User: What surface does the binder cover on this target, a T9SS type A sorting domain-containing protein from Flavobacterium?

Target (possibly a single domain): MAALGVQDFEFSNYFNVYPNPVHDVLTISAKETIEISSISIYNTIGQLVMVIPNAKNIKTVDVSGLAPGNYFIKTHTDKGTANTKFIKN

Starting binder, a 92-residue minibinder: SEEERRRRGEEIYRALEARLEEMRARLEEAAKTADPETRFRLELLIDALEVQIETMYNYFVKGEMSEEEGRRSLRAQRKDFRAAERLLEALQ

Computed backbone of the complex, before any changes:
């Protein structure tokens, strides 16, 4: 398989963040071969509102403290960085 | 005119995007040789700049932000850009 930076971001096959919209808890579904290192969440104006700097083995993220609205979530993994958006209710 | 405002917004956006992309590239280069703790800090800034490129597009080009939201977003962008400059300077 190509190791020359031809890494397709088909994270939907191996990595997913749900539910969307979310009330309190986001679930992160990743194939066991994907190692998550950190998670960061930004609001719609680009401010960092949450960071999990050592996210190894994380399955869920408690977002109950976030105000309702739209957010960007960045998940760093050994296979690349996933960029996802979610709606908090 | 409305066309002049749209064109000016696009010009402002393109200049900001170029500046933010250049800084992002500098951060990515620094991250290649950084220790794990420093790399994490660089990655957070890279993430922030990538988000700022999208929020600046939404403000200046799509017009999807209020003036107040736009001003707040610009302040966040400037703060992140300055933080990136400081970190890169500290690594020299």
């Amino acid at each position: 398989m190509a190791a020359l930076g031809v890494q397709d971001f088909e994270f939907s096959n191996y990595f997913n963040v749900y539910p969307n919209p979310v009330h309190d808890v986001l679930t992160i579904s990743a194939k066991e071969t994907i190692e998550i290192s950190s998670i960061s969440i930004y609001n719609t104006i680009g401010q960092l509102v949450m960071v999990i700097p050592n996210a190894k083995n994380i399955k869920t993220v408690d977002v109950s403290g976030l105000a309702p609205g739209n957010y960007f979530i960045k998940t760093h993994t050994d296979k690349g960085t996933a960029n996802t958006k979610f709606i908090k209710n | 005119s409305e066309e002049e405002r749209r064109r000016r917004g696009e010009e402002i956006y393109r200049a900001l995007e170029a500046r933010l992309e250049e800084m992002r590239a500098r951060l990515e280069e620094a991250a290649k040789t950084a220790d794990p703790e420093t790399r994490f800090r660089l990655e957070l800034l890279i993430d922030a700049l990538e988000v700022q490129i999208e929020t600046m597009y939404n403000y200046f080009v799509k017009g999807e932000m209020s003036e107040e939201e736009g001003r707040r977003s610009l302040r966040a962008q400037r703060k992140d850009f300055r933080a990136a400059e400081r970190l890169l300077e500290a690594l020299q």

Expert: It covers a face of strands bearing the target's Y42, F72, K74, H76 and K85, plus the loop from N43 to L48. Binder helix 2 lies across the strands, and helix 3 meets the loop. All structures and outcomes here are computed, not measured.

User: With the starting binder as the reference, what do V51H and R72K do?

Expert: Binder V51 rests on the target's Y42 and F72, and binder R72 on its I45. The candidate is predicted to diminish binding sharply and has no reliable pose. Histidine may be too large and polar for that aromatic patch, though the changes aren't separated.

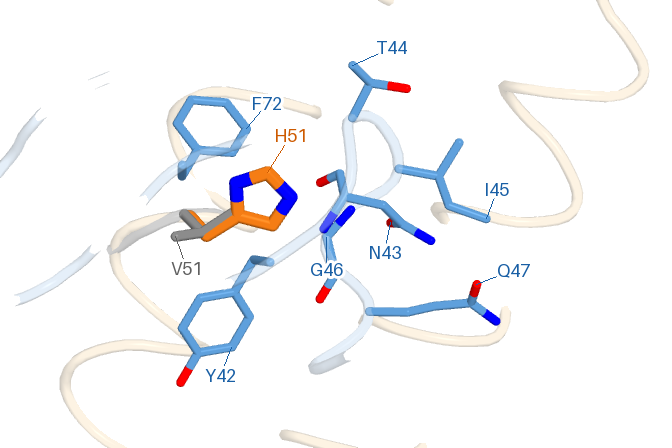
V51H overlaid on the reference pose near target Y42 and F72, with the old side chain gray, the new one orange and target residues blue. Throughout, dashed lines are the polar contacts of just the one model drawn; the text goes by what most predictions agree on, which may be fewer bonds.

User: How about Q52L with D80E?

Expert: Binder Q52 hydrogen-bonds to the backbone of target G46, which binder D80 only grazes. This pair underperforms in silico, with its placement uncertain. Leucine's side chain cannot make that bond, a plausible cost.

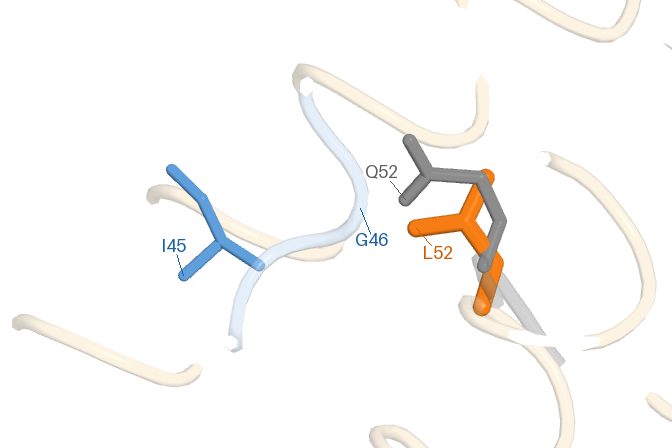
Q52L beside target I45 and G46.

User: And G9R with V51D?

Expert: Binder G9, in helix 1, makes no lasting contact, while V51 sits on the target's aromatic pair. Affinity is expected to be greatly reduced, and no dependable pose emerges. Burying a charge against those rings is the likelier problem.

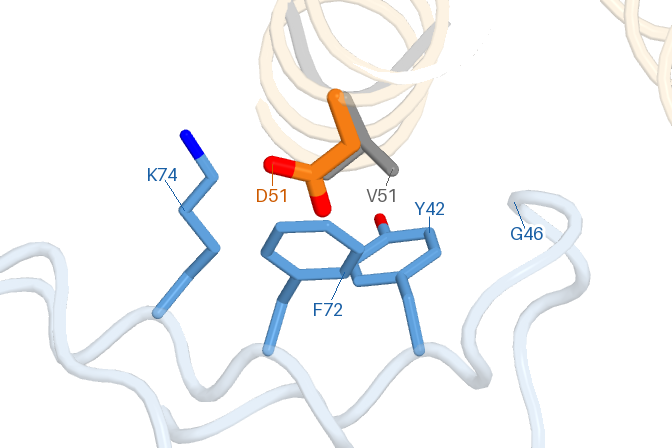
V51D overlaid on the reference pose near target Y42 and F72.

User: What happens with A18K and T55F?

Expert: Binder A18 has no regular target partner, and T55 touches target I45 and F72. The candidate underperforms badly in silico. Its pose is unresolved, but phenylalanine might crowd the space beside the target loop.

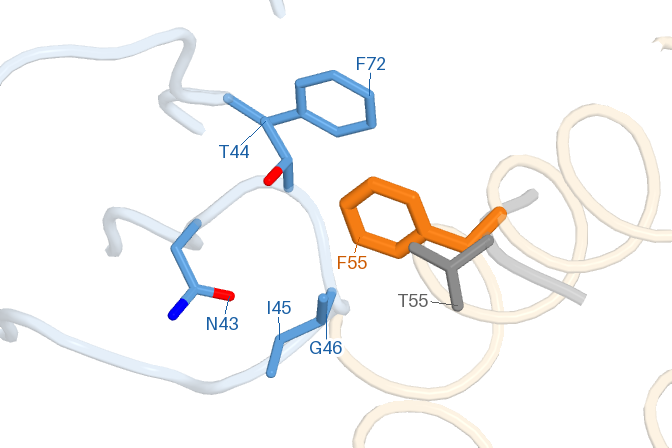
T55F near target T44, I45 and F72.

User: What about V51W plus R72A?

Expert: These replace the binder's contacts with target Y42 and F72, and with I45, respectively. Together they are predicted to diminish binding severely, leaving no trustworthy pose. Tryptophan is hydrophobic but probably too bulky, and alanine may not reach I45.

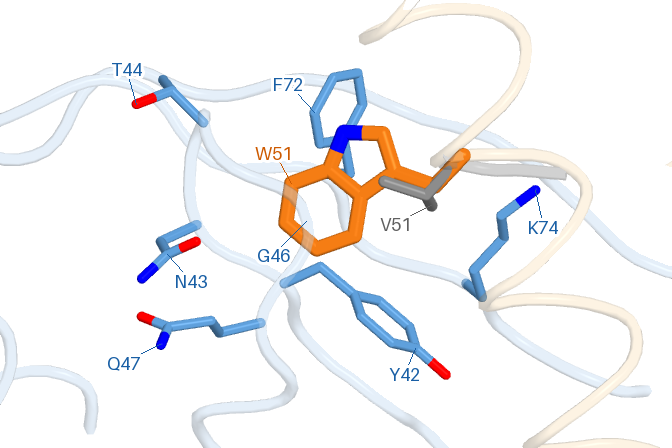
V51W overlaid on the reference pose near target Y42, G46 and F72.

User: How do E43G and E50K fare?

Expert: Binder E43 leans on target H76, and E50 forms a salt bridge with target K74. They are expected to reduce affinity greatly, and the binding mode is uncertain. Lysine could repel K74, while glycine removes a side chain and may loosen the helix.

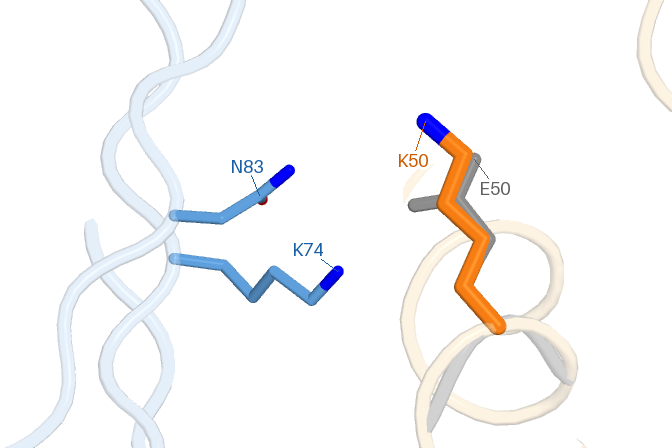
E50K overlaid on the reference pose near target K74 and N83.

User: And S73A with A76R?

Expert: Binder S73 touches target I45 and hydrogen-bonds to its backbone, while A76 just brushes I45 and Q47. This candidate outperforms in silico and becomes the reference. Binder A73 keeps the I45 contact without the bond, and R76 lies against target Q47. Binder T55 trades its I45 contact for a hydrogen bond to the backbone of target T44. Arginine's reach may help, though neither change is tested alone.

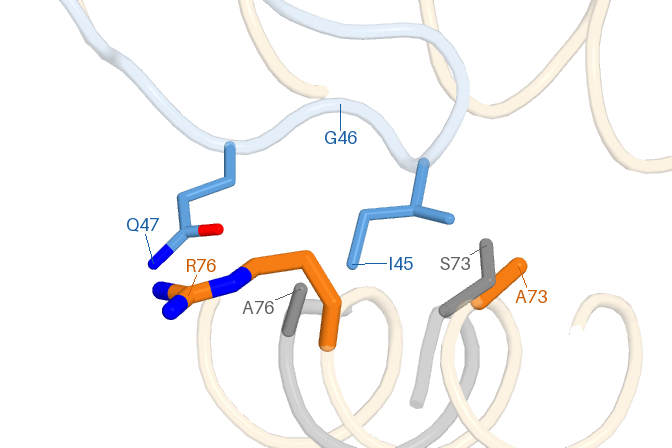
A76R and S73A beside target I45, G46 and Q47.

User: What comes of F40I and V51L?

Expert: Binder F40 covers the target's S38, V51 and P53. The binder's own V51 nestles against target Y42, G46 and F72. Binding is predicted to diminish steeply, with no credible pose. Both replacements are hydrophobic, so shape probably matters: isoleucine lacks the broad ring, and leucine extends farther than valine.

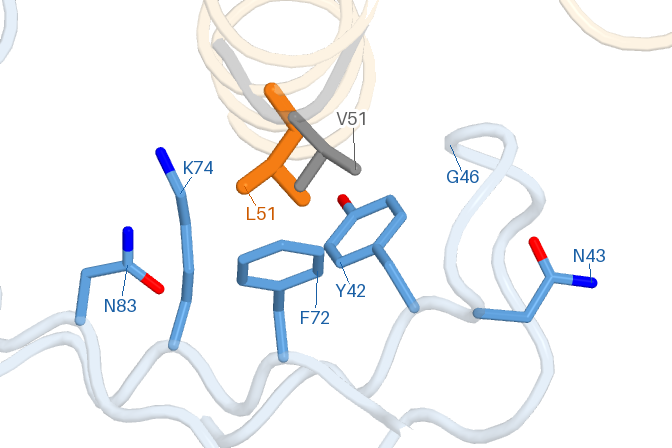
V51L near target Y42, G46 and F72.

User: What about V51D paired with T55D?

Expert: Binder V51 occupies the aromatic patch, and T55 bonds to the backbone of target T44. In silico, the pair underperforms by a wide margin and cannot be placed reliably. Charges one turn apart may be costly to bury, and aspartate also favors helices poorly.

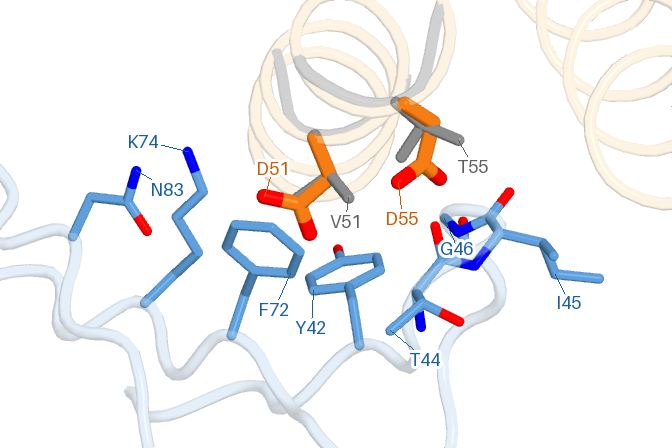
V51D and T55D overlaid on the reference pose near target Y42, T44 and F72.

User: And A48E with R76E?

Expert: Binder A48 sits against target Y42, and R76 against Q47. Much reduced affinity is expected, with the pose in doubt. Glutamate may be too large and charged beside Y42, and the charge reversal at binder position 76 could contribute.

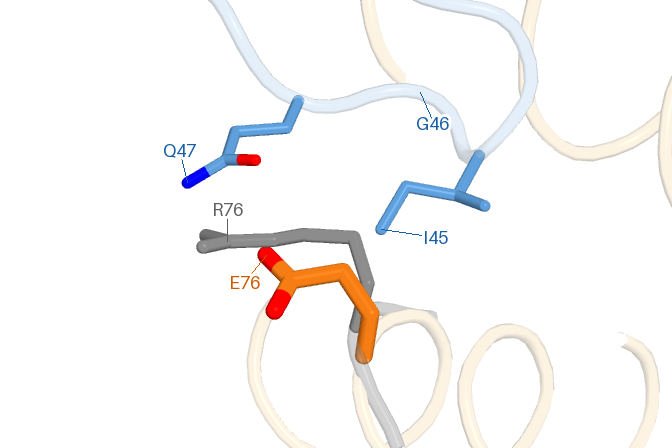
R76E overlaid on the reference pose near target I45, G46 and Q47.

User: What do E29A and A34P do?

Expert: Neither binder E29, in helix 1, nor A34, in a loop, consistently touches the target. The pair is predicted to boost binding and is carried into the reference. The new residues make no steady contact either. Elsewhere, binder Q52 settles against target G46, binder T55 and M65 meet target T44, and binder A73 leaves I45. The contacts don't readily explain this, though proline might stiffen the binder's loop.

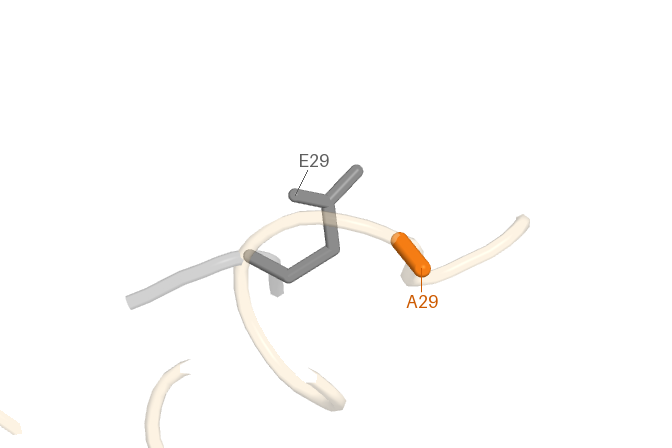
E29A, with the earlier binder overlaid on the new pose and no target residue near enough to draw.

User: How about D47Y and E50Q?

Expert: Binder D47 touches target Y42, K74 and H76, hydrogen-bonding to H76, while E50 pairs with K74. The changes are expected to reduce affinity substantially, and no convincing pose results. Removing both negative charges near K74 probably hurts, as might tyrosine's bulk.

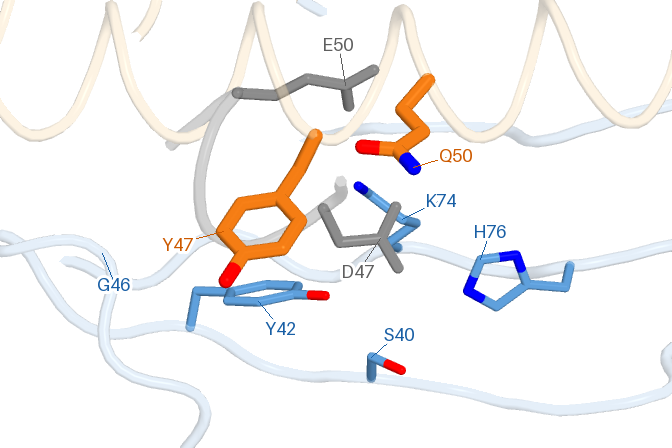
D47Y and E50Q near target Y42, K74 and H76.

User: And E50P with R76K?

Expert: Binder E50 supplies the salt bridge to target K74, and R76 now lies along target I45 and Q47. This candidate underperforms heavily in silico, without a settled pose. Proline cannot form the bridge and probably distorts helix 2, so lysine's own effect is unclear.

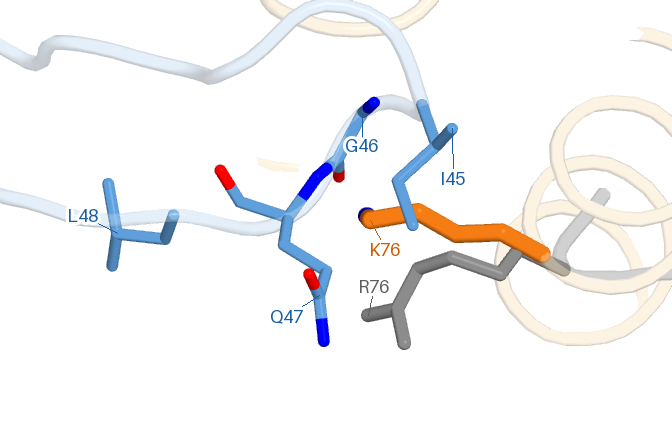
R76K overlaid on the reference pose near target I45 and Q47.

User: What about Y57L and R76Q?

Expert: Binder Y57 touches target M1, and R76 spans I45 and Q47. Binding is predicted to diminish. Binder L57 has no steady contact, and Q76 touches and hydrogen-bonds to target Q47 but misses I45. Binder A73 regains I45, while binder E69 loses a hydrogen bond to target T44. The new contacts apparently don't repay the losses.

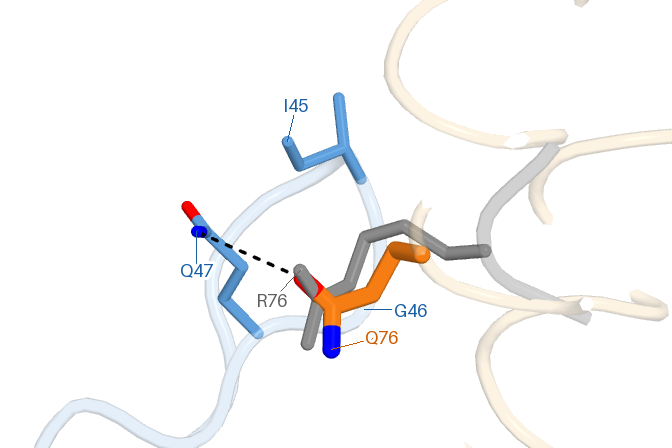
R76Q beside target I45, G46 and Q47.

User: How do A48L and E54Q fare?

Expert: Binder A48 abuts target Y42, while E54 rests on target F72 and forms a salt bridge with K85. They are expected to reduce affinity considerably, and the pose is unreliable. Leucine, like glutamate earlier, may not fit against Y42, and glutamine gives up the charge pairing.

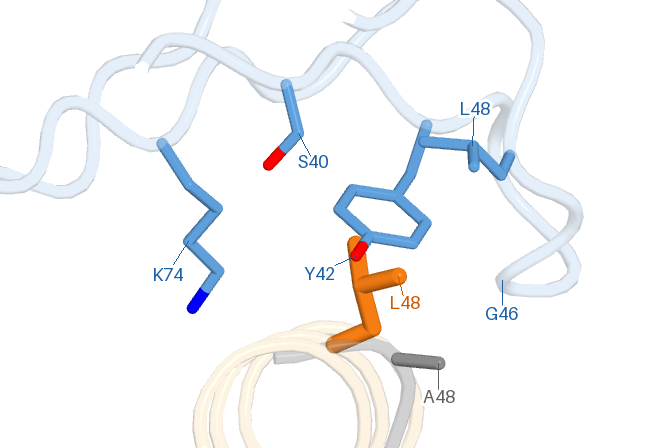
A48L overlaid on the reference pose near target Y42, G46 and L48.

User: And E43M with R72L?

Expert: Binder E43 contacts target H76, and R72 contacts target I45. The candidate is expected to enhance affinity and becomes the reference. Binder M43 and L72 keep those partners, and binder L44 gains a contact with the target's V51. Nonpolar side chains may suit the histidine ring and isoleucine better, though the credit can't be divided.

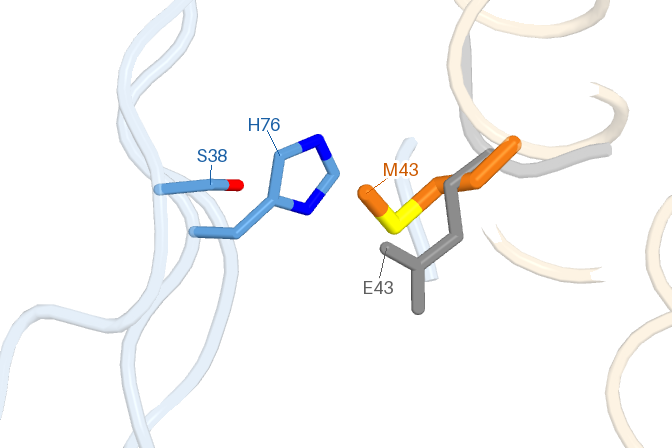
E43M near target S38 and H76.

User: Which design is best overall?

Expert: That candidate, carrying E29A, A34P, E43M, R72L, S73A and A76R. It far outperforms the starting binder in silico, and its interface is confidently predicted.

Its sequence: SEEERRRRGEEIYRALEARLEEMRARLEAAAKTPDPETRFRLMLLIDALEVQIETMYNYFVKGEMSEEEGRLALRRQRKDFRAAERLLEALQ

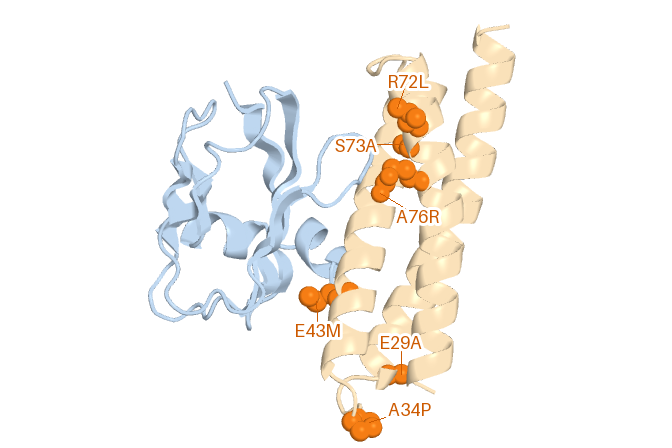
The final complex, with the target pale blue, the binder pale orange and side chains that differ from the start as orange spheres.

User: So what does this target want from a binder?

Expert: The predictions favor a closely fitted helix 2, although paired changes leave individual roles inferred. Binder V51 and A48 offer small nonpolar side chains to target Y42, with V51 also meeting F72. Binder D47, E50 and E54 offer acidic groups to target H76, K74 and K85. Binder F40, M43 and L44 give nonpolar cover around target S38, V51, P53 and H76.

At the target loop, the predictions favor hydrogen bonds from binder Q52 to the G46 backbone and from binder T55 and E69 to T44. They also favor binder L72 against target I45, with the long R76 spanning I45 and Q47.

They argue against bulk or charge at binder positions 48, 51 and 55, removing the acids that face the target's lysines, and placing glycine or proline within helix 2.